The target is an ABM domain-containing protein.

Target sequence: MVIEYIRYQVELSGREAFLAAYTQAAAQLDASPYCLTYQLSECLEEAGQFILRIEWTSAGEHLDGFRKSDLFPAFFAHVKGFFTSIQEMRHYQFIPLHGKKEPAA

Starting binder sequence: QKKKELAKEIKEIIKELIEILIEFKKRMKEPPPPEPPSSFDRYFHGSGHEDRNFQFIIRFLIEMLDSLEELREKLKKKQ

All structures and outcomes here are computed predictions, with none confirmed by experiment.

The first trial changes F to R at position 44, in the binder's second helix, where the phenylalanine has no consistent contact with the target. The edit appears to have no effect on predicted binding, so the starting design remains the running best. The arginine finds no partner either, which probably explains the indifference.

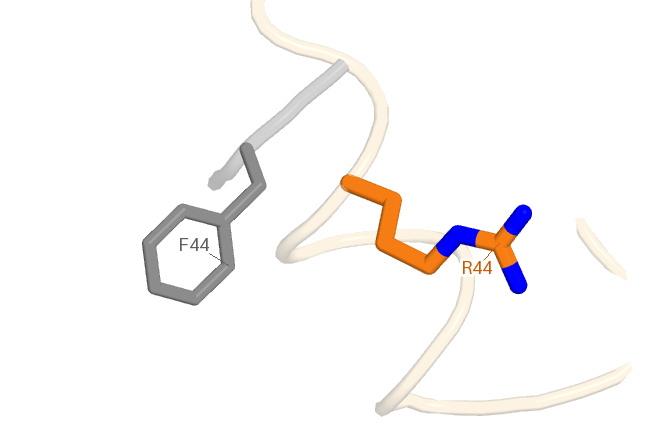
F to R at position 44, with the old side chain gray and the new one orange; target residues, blue in these close-ups, are too distant to be drawn. Dashes in these pictures mark polar contacts in a single prediction; the discussion ignores those that don't recur across predictions.

Next comes F to T at position 60, in the third helix, where the ring lies against the target's H62, R67, M89 and H91. The predicted outcome is no real change in binding, and the edit is dropped. Of those partners threonine keeps only M89, while binder L71 picks up target P73. I infer that the ring contributes less than its contacts suggest.

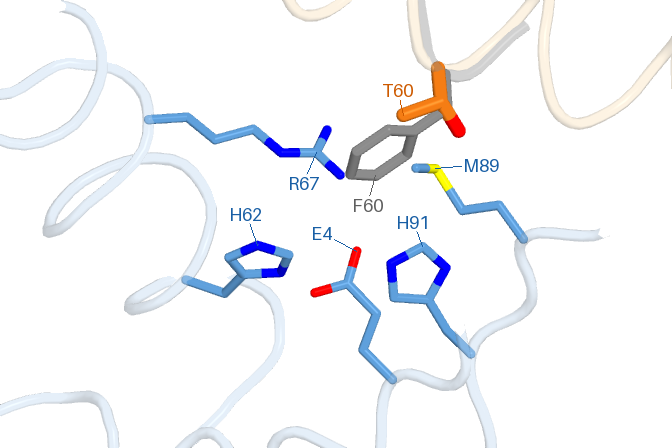
F to T at position 60, with target E4, H62, R67, M89 and H91.

On the same helix, L to M at position 68 replaces a leucine resting on target F72. The modelled complex binds more tightly than the running best, and the edit is carried forward. Methionine touches both F72 and P73 of the target, although binder I10 loses P73 and binder L17 loses target F83. The longer, flexible chain probably fits this nonpolar patch better.

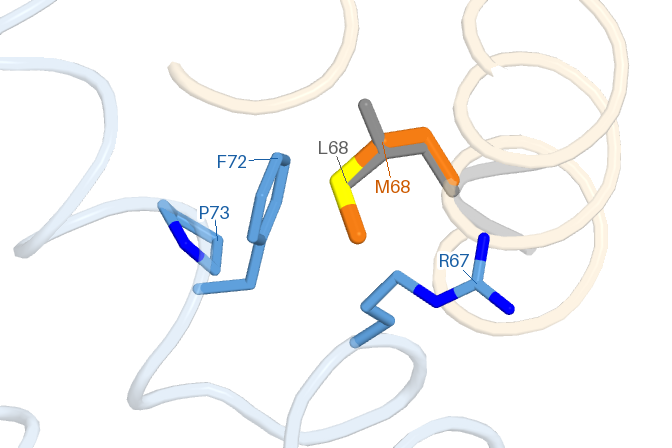
L to M at position 68, with target R67, F72 and P73.

In the first helix, R to Q at position 27 replaces an arginine that hydrogen-bonds to the backbone of target T84. Set against the running best, the variant's predicted binding is inferior. Glutamine makes no lasting contact, presumably being too short to reach that backbone, and a new contact between binder E9 and target P73 does not compensate.

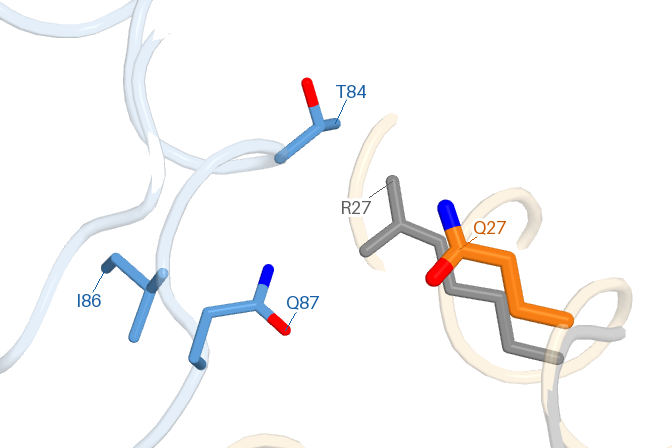
R to Q at position 27, with target T84, I86 and Q87.

K to R at position 74 alters a third-helix lysine with no stable hold on the target. I'd call this neutral for predicted binding, and lysine stays. The arginine does hydrogen-bond to the backbone of target K68, but such a bond may gain little over the ones both groups can make with water.

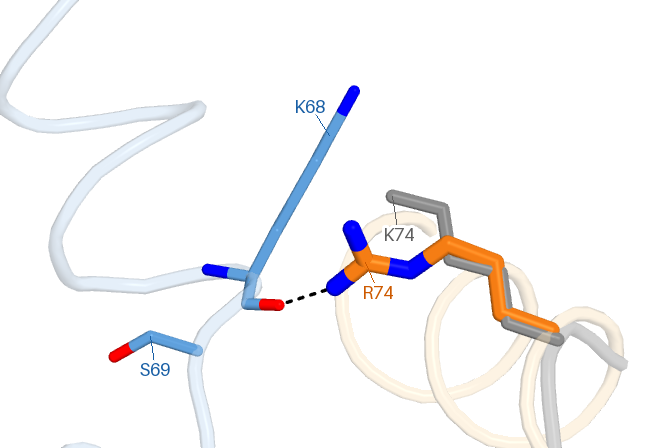
K to R at position 74, with target K68 and S69.

L to A at position 71 shortens a third-helix leucine that only grazes target K68, S69, D70 and P73. The edit appears to impair binding in the prediction. Alanine makes no regular contact, and binder L6 and M68 both lose target P73. The leucine may matter mainly by supporting its neighbours around that proline.

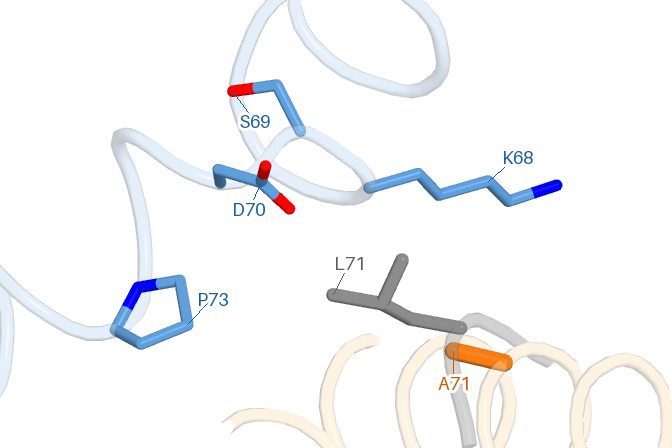
L to A at position 71, with target K68, S69, D70 and P73.

Back in the first helix, L to R at position 17 replaces a leucine seated against target F76. The predicted outcome is a large loss of binding. The binder can no longer be placed reliably, so there are no new contacts to read. My inference is that a long, charged side chain is hard to accommodate against this aromatic surface.

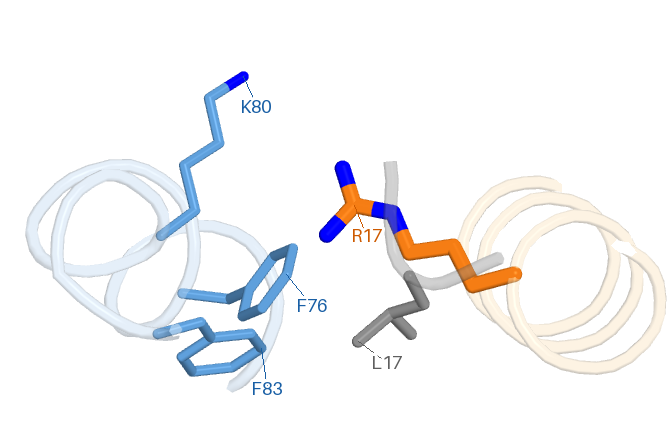
L to R at position 17, with target F76, K80 and F83.

F to E at position 60 returns to the ring that touches target H62, R67, M89 and H91. This complex is predicted to bind more tightly than the running best and takes its place, carrying both M68 and E60. The glutamate forms a salt bridge with target R67 and still lies against M89 and H91, while binder L6 gains target D70. Since threonine here is neutral, the benefit probably comes from the charge pairing more than from removing the ring, and it seems to outweigh the like charge of nearby target E4.

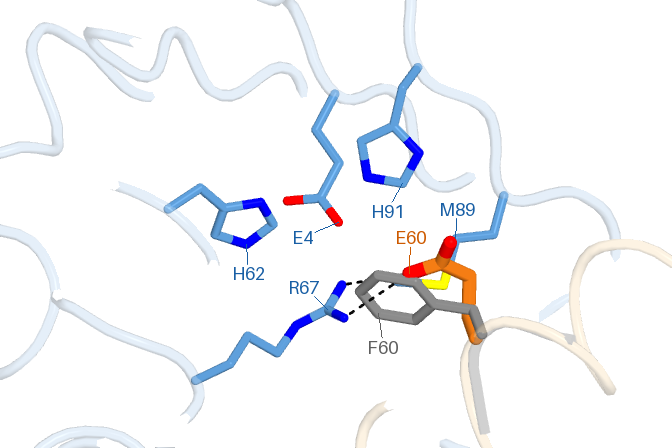
F to E at position 60, with target E4, H62, R67, M89 and H91.

R to K at position 42 changes a second-helix arginine that has no regular partner on the target. Against the running best, the variant's computed binding is indistinguishable, and the edit is not kept. Lysine preserves the charge and likewise stays off the target, so there is presumably little to gain or lose.

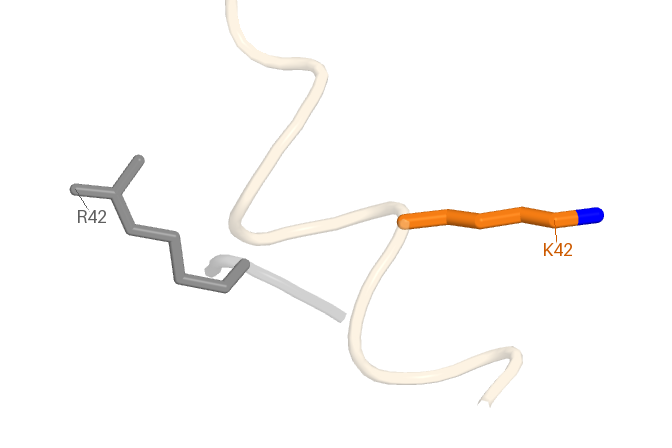
R to K at position 42, with the old binder superposed on the new pose and no target residue near enough to draw.

E to W at position 9 replaces a first-helix glutamate that just brushes target P73 and A77. I'd call the edit neutral for modelled binding, so glutamate remains. Tryptophan covers target P73, A74 and A77, and binder I10, M68 and L71 gain target P73, F76 and D70, respectively. However, binder L6 leaves target D70 and P73, and binder E16 leaves target F76. The gains and losses may simply cancel.

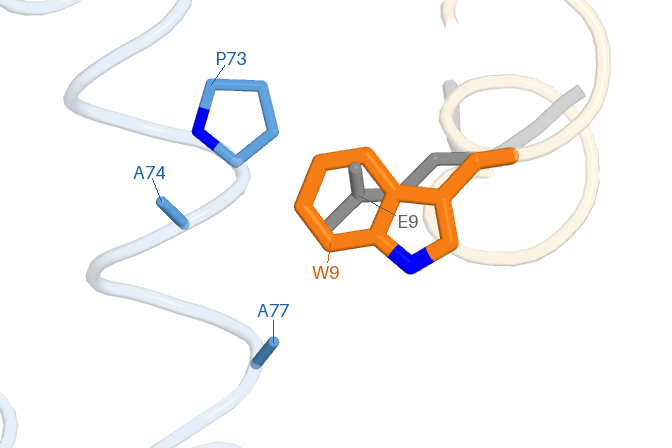
E to W at position 9, with target P73, A74 and A77.

S to D at position 67 alters a third-helix serine tucked against target R67 and K68. The edit appears to impair predicted binding. Aspartate keeps those contacts and adds a salt bridge to R67, but binder E60 loses target H91 and binder E63 loses target L63. Both glutamates already pair with that arginine, so another acid may crowd and repel them.

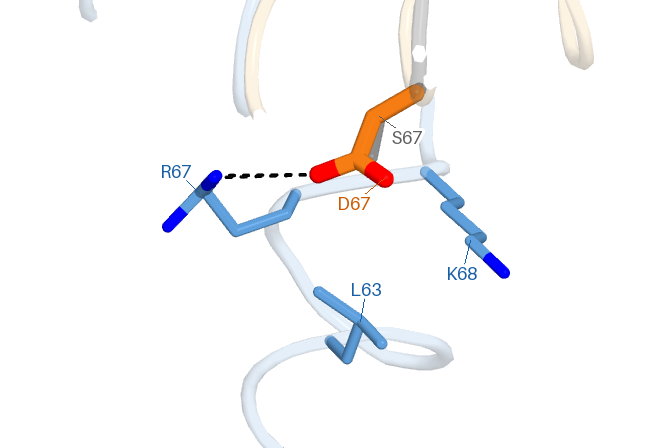
S to D at position 67, with target L63, R67 and K68.

I to L at position 57 changes a third-helix isoleucine lying along target I86, Q87 and E88, where a loop runs into a strand. The computed outcome is a loss of binding. Leucine trades target E88 for M89, while binder E60 loses target H91 and binder S67 loses target R67. Moving the side chain's branch point seems enough to disturb how the helix sits.

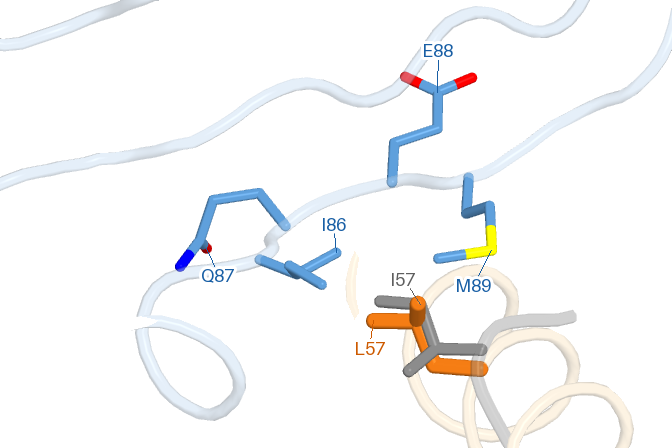
I to L at position 57, with target I86, Q87, E88 and M89.

One turn along, L to M at position 61 replaces a leucine that leans on target F83. The modelled complex binds less tightly than the running best. Methionine still touches F83, binder L17 regains it, and binder E60 adds packing against target R67, so the contacts don't explain the loss.

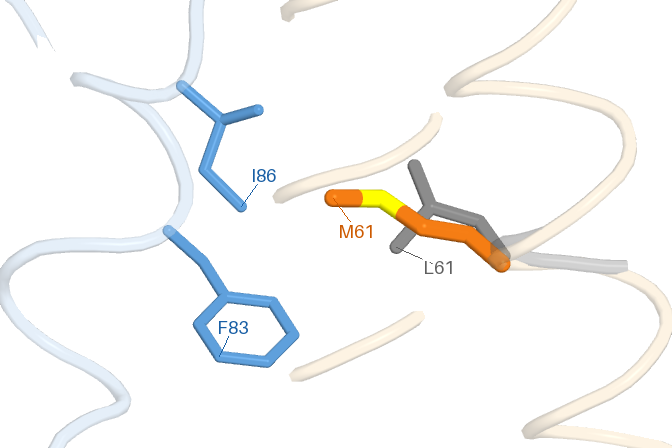
L to M at position 61, with target F83 and I86.

M to L at position 64 alters a third-helix methionine that spans target R67, F72 and F83. Compared with the running best, the variant's predicted binding is inferior. Leucine holds R67 and F72 but misses F83. Binder S67 also loses target R67, and although binder E60 is no longer close to the like-charged target E4, that is no rescue. Methionine's reach is probably what lets it join the aromatic rings.

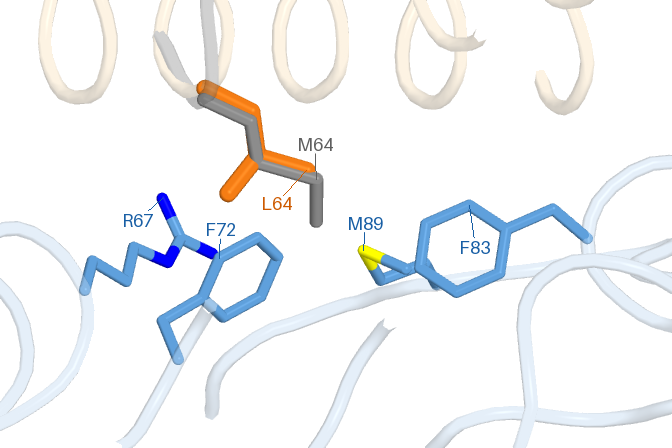
M to L at position 64, with target R67, F72, F83 and M89.

F to L at position 54 replaces a third-helix ring in glancing contact with target I86 and Q87. I'd call it neutral for predicted binding, and the running best stands. Leucine has no persistent contact with the target, suggesting that the ring's light touch is worth little.

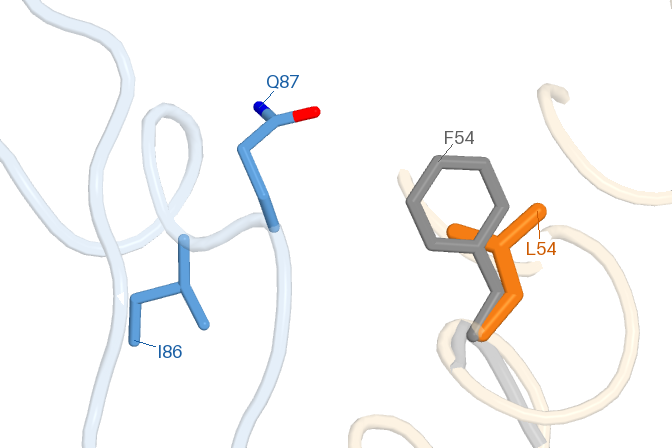
F to L at position 54, with target I86 and Q87.

L to F at position 61 revisits the leucine beside target F83. The edit appears to impair modelled binding. The new ring touches target F83 and I86, and binder E9 gains target P73, but binder M64 loses F83. The ring may be displacing its neighbour. With methionine also worse here, the site seems to prefer leucine's particular shape to other nonpolar ones.

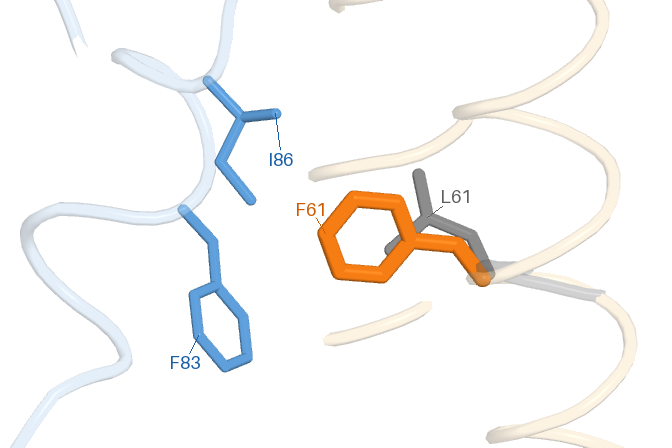
L to F at position 61, with target F83 and I86.

L to S at position 17 again replaces the leucine on target F76. The outcome is a large predicted loss of binding. Serine only skims target F76 and K80, binder E16 and I20 both lose F76, and I20 also loses target T84. New contacts from binder I10, I13 and I20 to target P73, A77 and K80, respectively, do not make up for it. As both serine and arginine fare badly, the likely need is nonpolar bulk against F76.

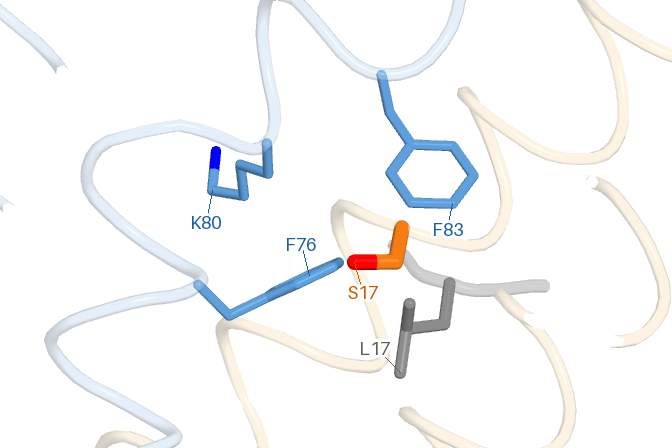
L to S at position 17, with target F76, K80 and F83.

E to N at position 23 changes a first-helix glutamate resting against target T84. The complex is predicted to bind about as tightly as the running best, and the edit is left out. Asparagine touches T84 too, so that contact apparently does not depend on charge.

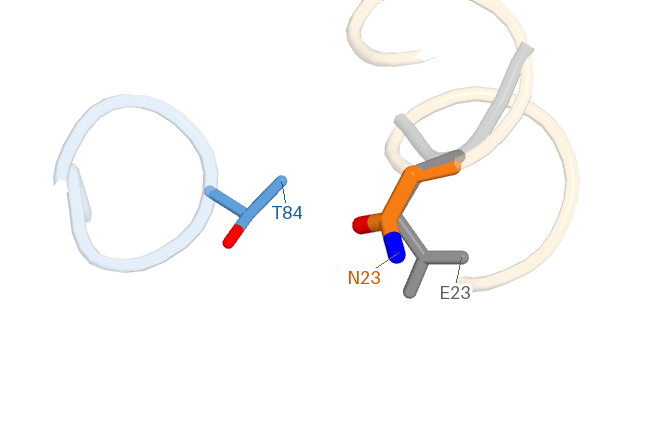
E to N at position 23, with target T84.

The best design overall carries L to M at position 68 and F to E at position 60, and its predicted binding is far better than that of the starting design.

Final binder sequence: QKKKELAKEIKEIIKELIEILIEFKKRMKEPPPPEPPSSFDRYFHGSGHEDRNFQFIIRELIEMLDSMEELREKLKKKQ

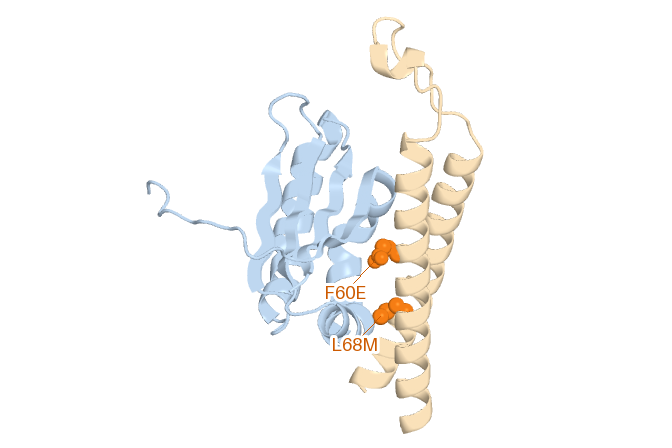
The whole final complex, with the target pale blue, the binder pale orange and the side chains that differ from the start as orange spheres.

The predictions favor a binder whose first and third helices lay well-fitted nonpolar side chains over the target's F72, P73, F76 and F83. On the binder, that means leucine at 17 against F76, leucine at 61 against F83, and methionines at 64 and 68, apparently for their reach. Binder I57 suits the stretch from target I86 to E88, and binder L71 seems to brace the packing around P73. Among polar positions, the predictions favor arginine at 27, reaching the backbone of target T84, and glutamate at 60, pairing with target R67. Binder positions 9, 23, 42, 44, 54 and 74 tolerate the edits tried, without benefit.

The predictions argue against a polar or charged residue at binder position 17, shorter side chains at 27 or 71, and an extra acid at 67 beside the glutamates already engaging target R67. They also disfavor the seemingly conservative swaps tried at 57, 61 and 64, where this target appears to want a particular shape as well as a nonpolar surface.